User: Which surface of the target, a nuclease, does this 79-residue minibinder cover?

Target: MSKLERDFQKQLIKDIKTRIPEAIVKKNDPNYIQGIPDLSVDVGPYSYHLEVKKSAKAPYRPNQEYYLNHYNTNGGWARTIYPENKEEVLNEMEQTSRVRGKTFLP

Starting binder: MTAEEFVKKTIKSGSFTNSTEIKGTVNITKEYMKAEGISKKEMLKIFKDVVKKNPELVKSKSKRKAVKNLLKELESLPD

Advisor: The site is a mostly helical face, spanning target E65 to T73 and E88 to T103, with a strand from W77 to T80 and loop residue Y60. The starting binder has no reliably predicted position there. All structures and outcomes here are computed, so they are plausible estimates rather than measurements. Each step changes the baseline, the best binder so far.

User: What do N27H and E36V do?

Advisor: Both sit in binder helix 2, with no dependable contacts beforehand. Predicted binding is weaker. The placement stays uncertain, so contacts cannot explain why.

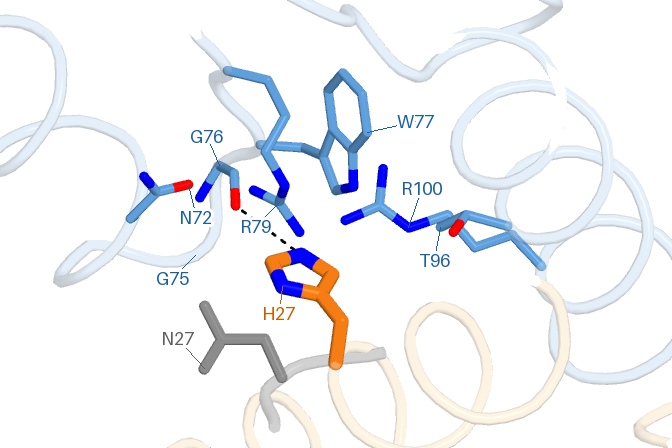
N27H is shown with the old side chain gray, the new one orange and target residues, including N72, W77 and R79, blue. Dashes in these pictures mark polar contacts in a single prediction; some don't hold up in repeat predictions, and the text doesn't count them.

User: And F16L?

Advisor: This shrinks a binder loop phenylalanine with no assignable partner. Computed binding goes down, and the binder still has no settled position.

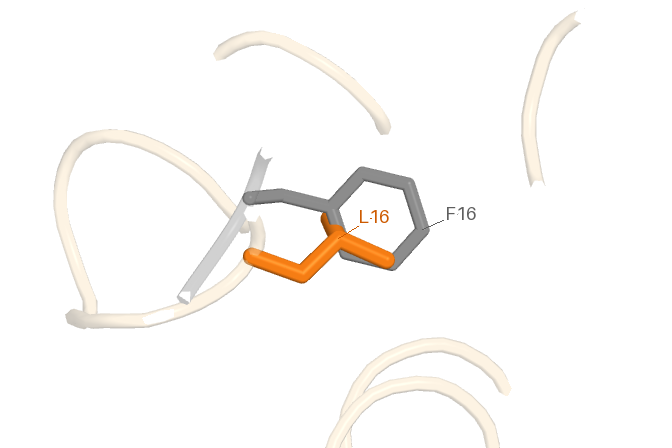
F16L is shown with the old binder laid onto the new pose and no target residue near enough to draw.

User: What about N27S with E36A?

Advisor: The same helix 2 residues, whose partners are unknown, get smaller side chains. The predicted effect is negative, with no trustworthy interface to interpret.

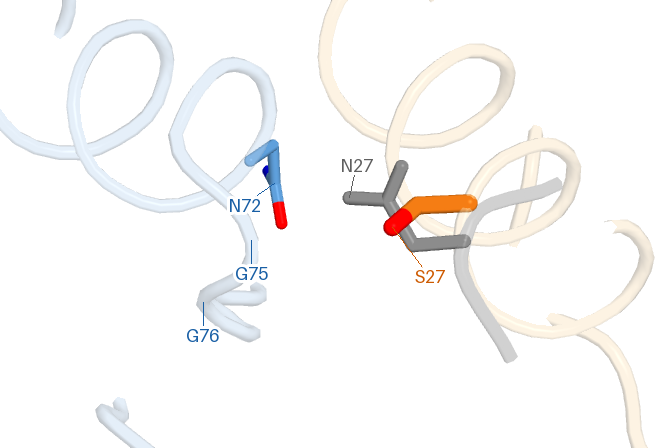
N27S appears with target N72, G75 and G76.

User: How does S15M fare?

Advisor: A binder loop serine without established contacts becomes longer and hydrophobic. This is expected to reduce affinity. Placement remains unresolved, and the starting design remains the baseline.

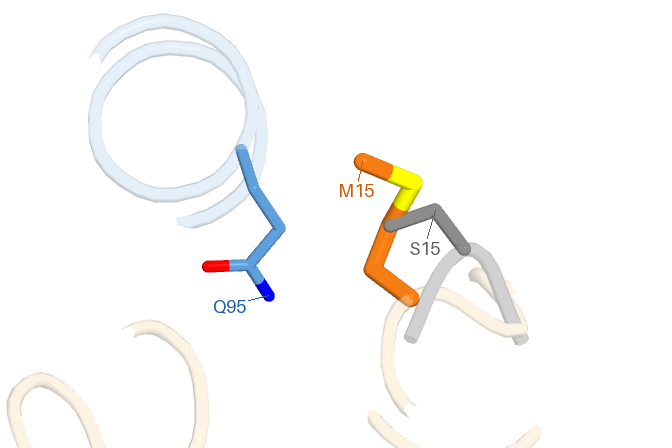
S15M appears with target Q95, the old binder laid onto the new pose.

User: What happens with K9I and A35I?

Advisor: These lie in binder helices 1 and 2, neither with a known partner. Predicted binding is stronger, and both changes are kept. The binder now has a defined position, with I9 against target N91, E92 and Q95, and I35 against target T103. Isoleucine plausibly packs on the carbon portions of these polar side chains, though neither change is tested alone.

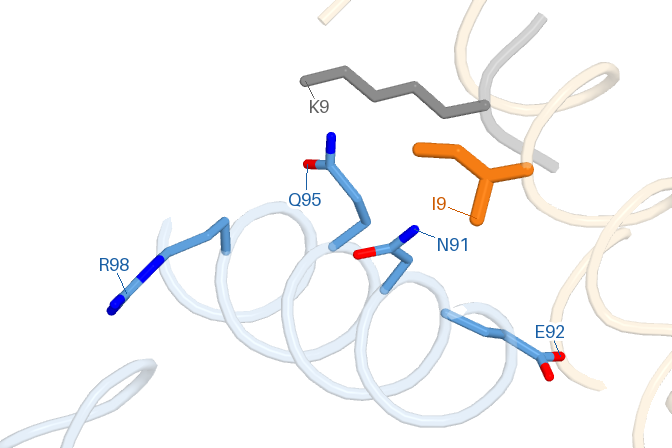
K9I appears with target N91, E92, Q95 and R98.

User: And T20E with Y32V?

Advisor: Binder loop residue T20 rests on target E65 and N69 and makes a backbone hydrogen bond to N72, while binder Y32, in helix 2, covers target V99. Computed binding drops sharply, and the placement becomes uncertain. Glutamate may be repelled by E65, or valine may be too short to reach V99.

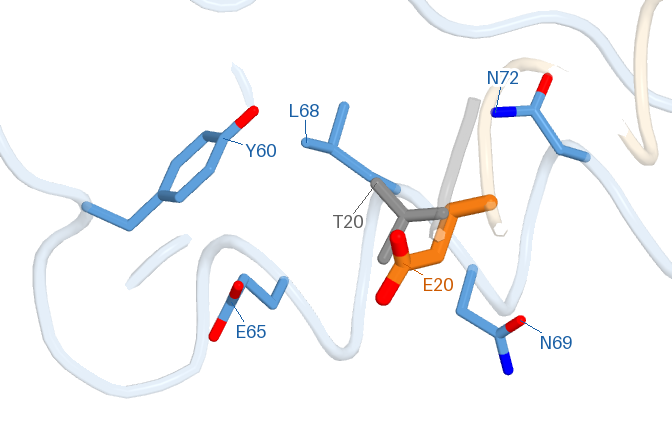
T20E appears with target Y60, E65, N69 and N72.

User: What does M1H do?

Advisor: The binder's first residue lies against target Q95. The change is expected to enhance affinity and joins the baseline. Histidine only grazes target Q95 and R98, so the contacts do not explain the gain.

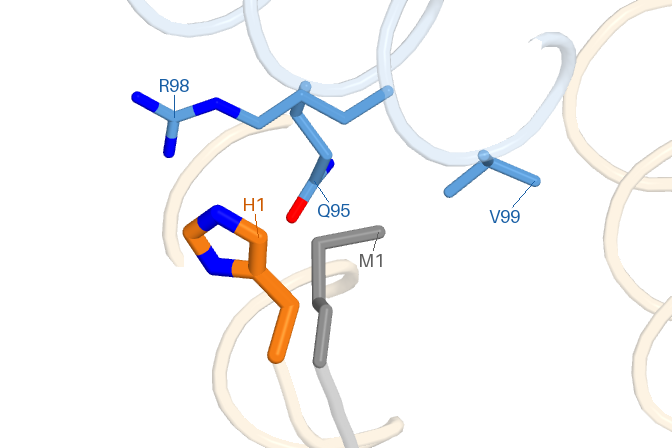
M1H appears with target Q95, R98 and V99.

User: How about I9Q?

Advisor: Binder I9 nestles against target N91, E92 and Q95. Predicted binding is much weaker with glutamine, and no reliable pose remains. This single change suggests that the patch favors hydrophobic packing despite its polar residues.

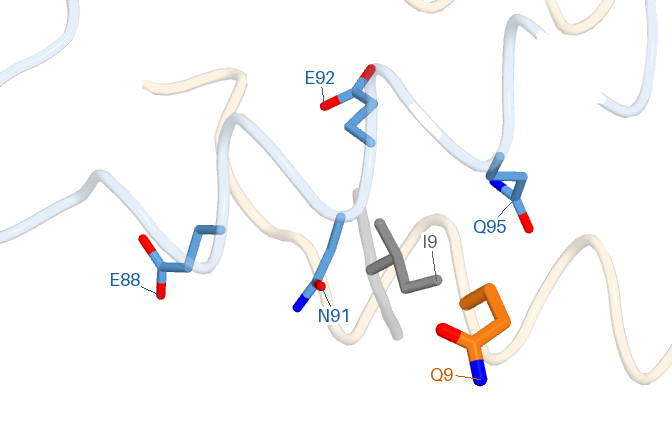
I9Q appears with target E88, N91, E92 and Q95.

User: And F6T with K23Y?

Advisor: Binder F6, in helix 1, leans on target Q95. Binder K23, in helix 2, hydrogen-bonds to target N69 and touches T73. The predicted effect is strongly negative, leaving the binder's position unclear. Losing either the ring's packing or the lysine's bond could contribute.

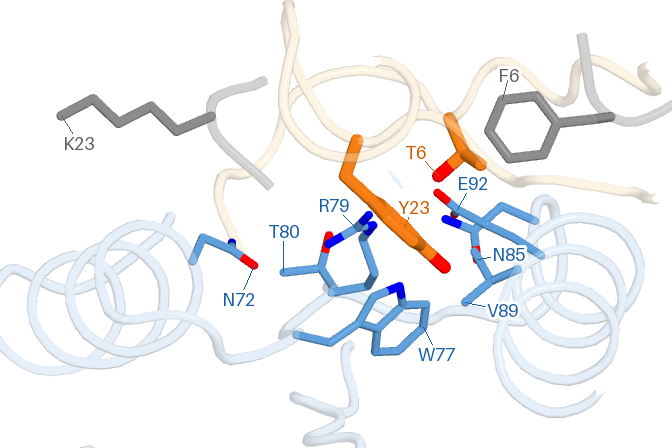
K23Y and F6T are laid onto the earlier pose, with target residues including N72, W77 and E92.

User: What comes of T20Y and I28N?

Advisor: Binder T20 meets target E65, N69 and N72, and binder I28, in helix 2, rests on target T96. Computed binding goes down steeply, with no dependable pose. A bulky ring and the loss of a hydrophobic side chain may fit poorly in this sequence context.

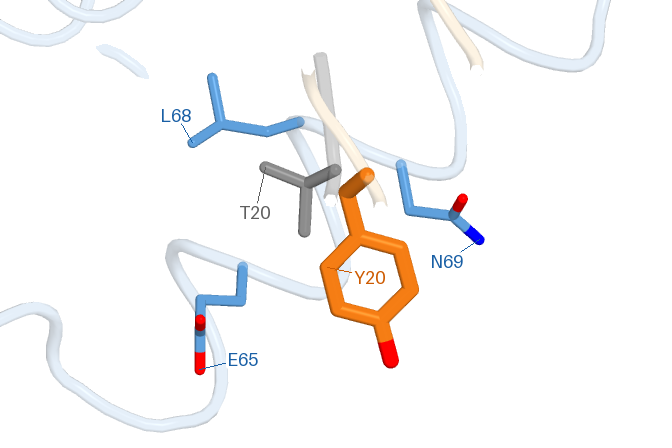
T20Y appears with target E65, L68 and N69.

User: What about K12Y and K23N?

Advisor: Binder K12, in helix 1, lies against target E88, and binder K23 engages target N69 and T73. The pair is expected to reduce affinity greatly, and the interface becomes undefined. Removing positive charge near an acidic surface is one possible cause.

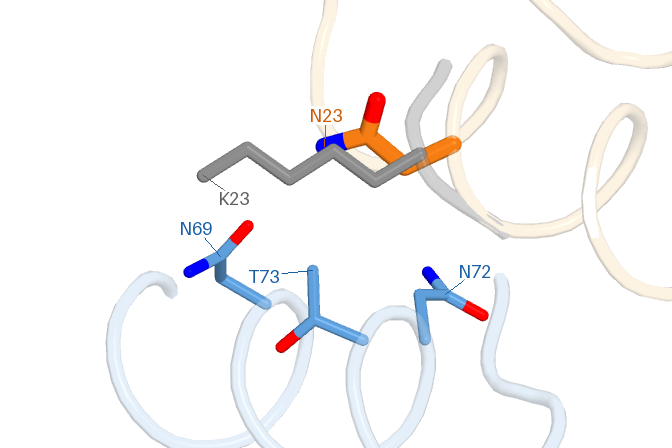
K23N appears with target N69, N72 and T73.

User: And H1M, E21P, K23T and E31D together?

Advisor: Binder H1 brushes target Q95 and R98, and K23 meets target N69 and T73. Binder loop residue E21 lies on target R79 and hydrogen-bonds to T80's backbone and side chain, while E31, in helix 2, forms a salt bridge with target R100. Predicted binding is far weaker, without a credible pose. Proline cannot make glutamate's bonds and aspartate has less reach, but the changes cannot be separated.

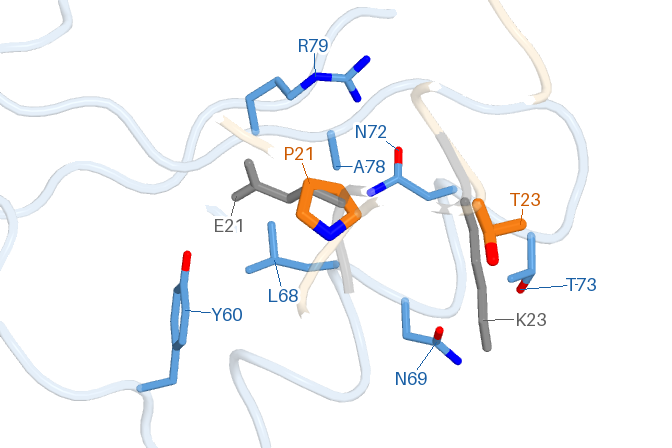
E21P and K23T are laid onto the earlier pose, with target residues including N69, T73 and R79.

User: How do N18S and K23Y fare?

Advisor: Binder loop residue N18 hydrogen-bonds to target Y60, and binder K23 bonds to target N69 while touching T73. Computed binding goes down. Serine finds no lasting partner and tyrosine retains only T73, so the lost hydrogen bonds are a likely cause. The pose survives K23Y here, hinting that F6T contributes to its earlier loss.

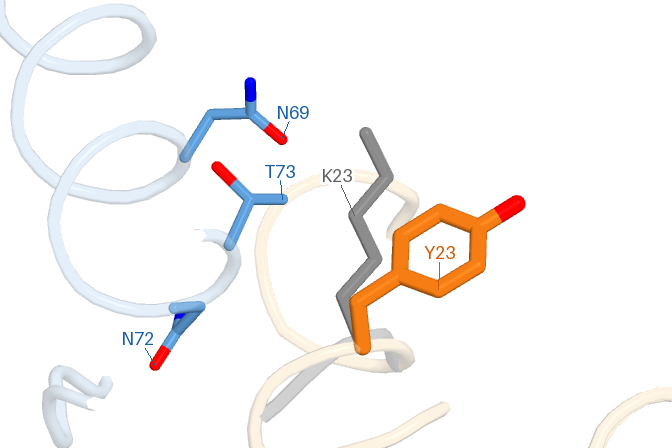
K23Y appears with target N69, N72 and T73.

User: What about I9G with T20V?

Advisor: Binder I9 covers target N91, E92 and Q95, and T20 meets target E65, N69 and N72. The predicted effect is strongly negative, and the placement is no longer reliable. Glycine removes the packing side chain, which fits the I9Q result, though losing threonine's hydroxyl may also matter.

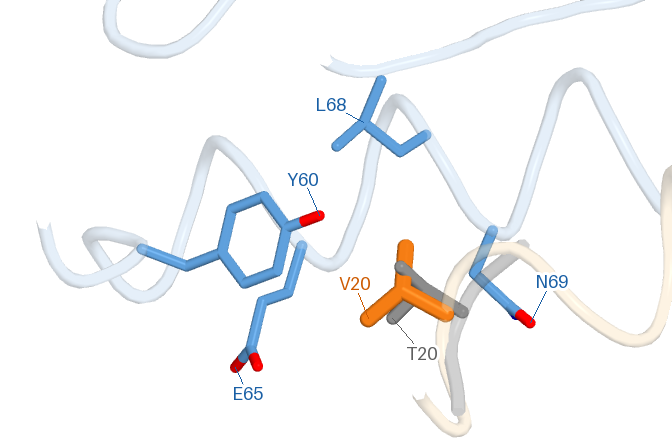
T20V appears with target Y60, E65, L68 and N69.

User: And I9Y, N18K, T20I and I35E?

Advisor: Binder I9 and T20 have those same partners, N18 bonds to target Y60, and I35 rests on target V99 and T103. Predicted binding is much weaker, with no clear pose. Replacing both helix isoleucines probably disrupts packing, although the loop changes could share the blame.

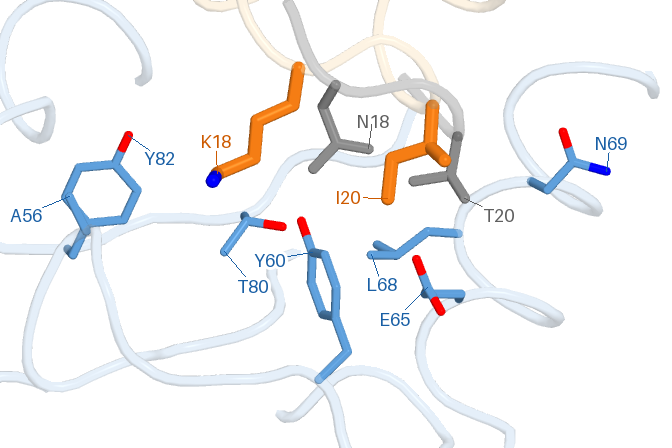
T20I and N18K appear with target residues including Y60, E65 and N69.

User: What do T20Y, I22A, K23Q and I28N do?

Advisor: Binder T20 meets target E65, N69 and N72, K23 meets target N69 and T73, and I28 touches target T96. Binder I22, in helix 2, has no consistent partner. Computed binding goes up, and all four changes are kept.

Y20 now lies on target N69 and T73, N28 on target W77 and T96, and Q23 skims target N72, while A22 stays free of the target. Binder T10 and T25 gain hydrogen bonds to target Q95 and E92 respectively, while binder I9, K12 and S15 lose packing on target E92, E88 and R79. Since T20Y with I28N fares badly as a pair, I22A, K23Q or both probably help accommodate them.

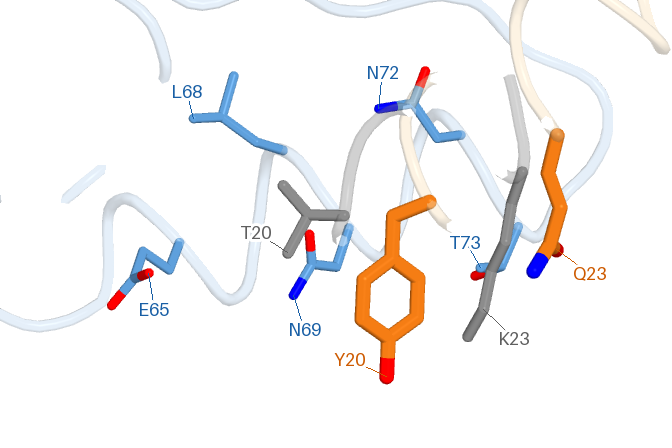
T20Y and K23Q appear with target E65, N69, N72 and T73.

User: How about S19K and T29I?

Advisor: Neither binder S19, in the loop, nor T29, in helix 2, touches the target consistently. The predicted effect is positive, and both changes enter the baseline. The new residues also lack steady partners, but the packing of binder I9, K12 and S15 returns as the T10 and T25 bonds disappear. The benefit may be indirect, through how the binder sits.

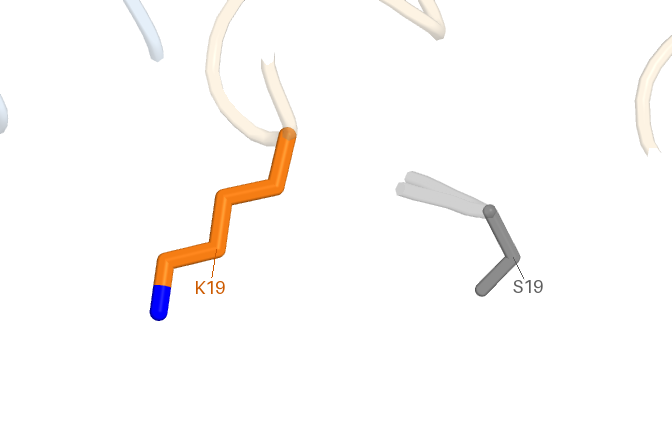
S19K is shown with the old binder laid onto the new pose and no target residue within drawing range.

User: And T2G, Y20E, E31D and I35F?

Advisor: Binder T2, in helix 1, has no steady partner, and Y20 now meets target Y60, E65, N69 and N72. Binder E31 pairs with target R100, and I35 fits against target V99, K102 and T103. These changes are expected to reduce affinity greatly, and no dependable pose remains. Repulsion near E65, a shortened salt bridge partner or crowding by phenylalanine could each contribute.

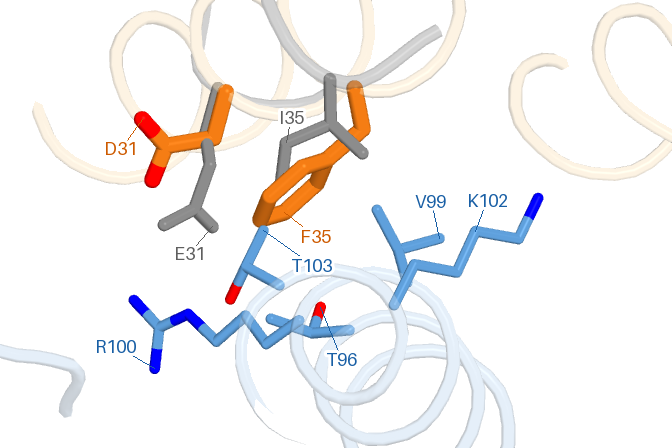
I35F and E31D are laid onto the earlier pose, with target V99, R100, K102 and T103.

User: Which design is best overall?

Advisor: It carries M1H, K9I, S19K, T20Y, I22A, K23Q, I28N, T29I and A35I, and its predicted binding is far stronger than the start's, with a confidently modelled interface.

Final binder: HTAEEFVKITIKSGSFTNKYEAQGTVNNIKEYMKIEGISKKEMLKIFKDVVKKNPELVKSKSKRKAVKNLLKELESLPD

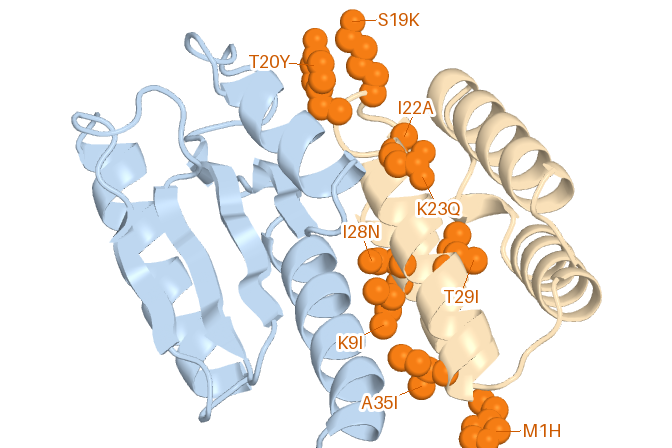
The final complex shows the target pale blue, the binder pale orange and side chains that differ from the start as orange spheres.

User: What does this target want from a binder?

Advisor: The predictions favor hydrophobic packing along the target helix from N91 to T103, supplied by binder F6, I9, Y32 and I35. The evidence is clearest for isoleucine at position 9.

Polar partners complete the modelled interface. Binder S13, S15 and N28 hydrogen-bond to target E92, with S15 also reaching target R79 and N28 target W77. Binder N18 bonds to target Y60, E21 to target T80, and N27 to the backbone of target N72. Binder glutamates 31 and 36 pair with target R100 and K102, and binder K12 lies beside target E88.

Binder Y20 covers target Y60, E65 and N69, but Y20 with N28 is favored only alongside A22 and Q23. The predictions disfavor glutamine at binder position 9 and, less certainly because other changes accompany them, glutamate at 20, proline at 21, shorter side chains at 6, 18, 31 or 32, and acidic or aromatic residues at 35.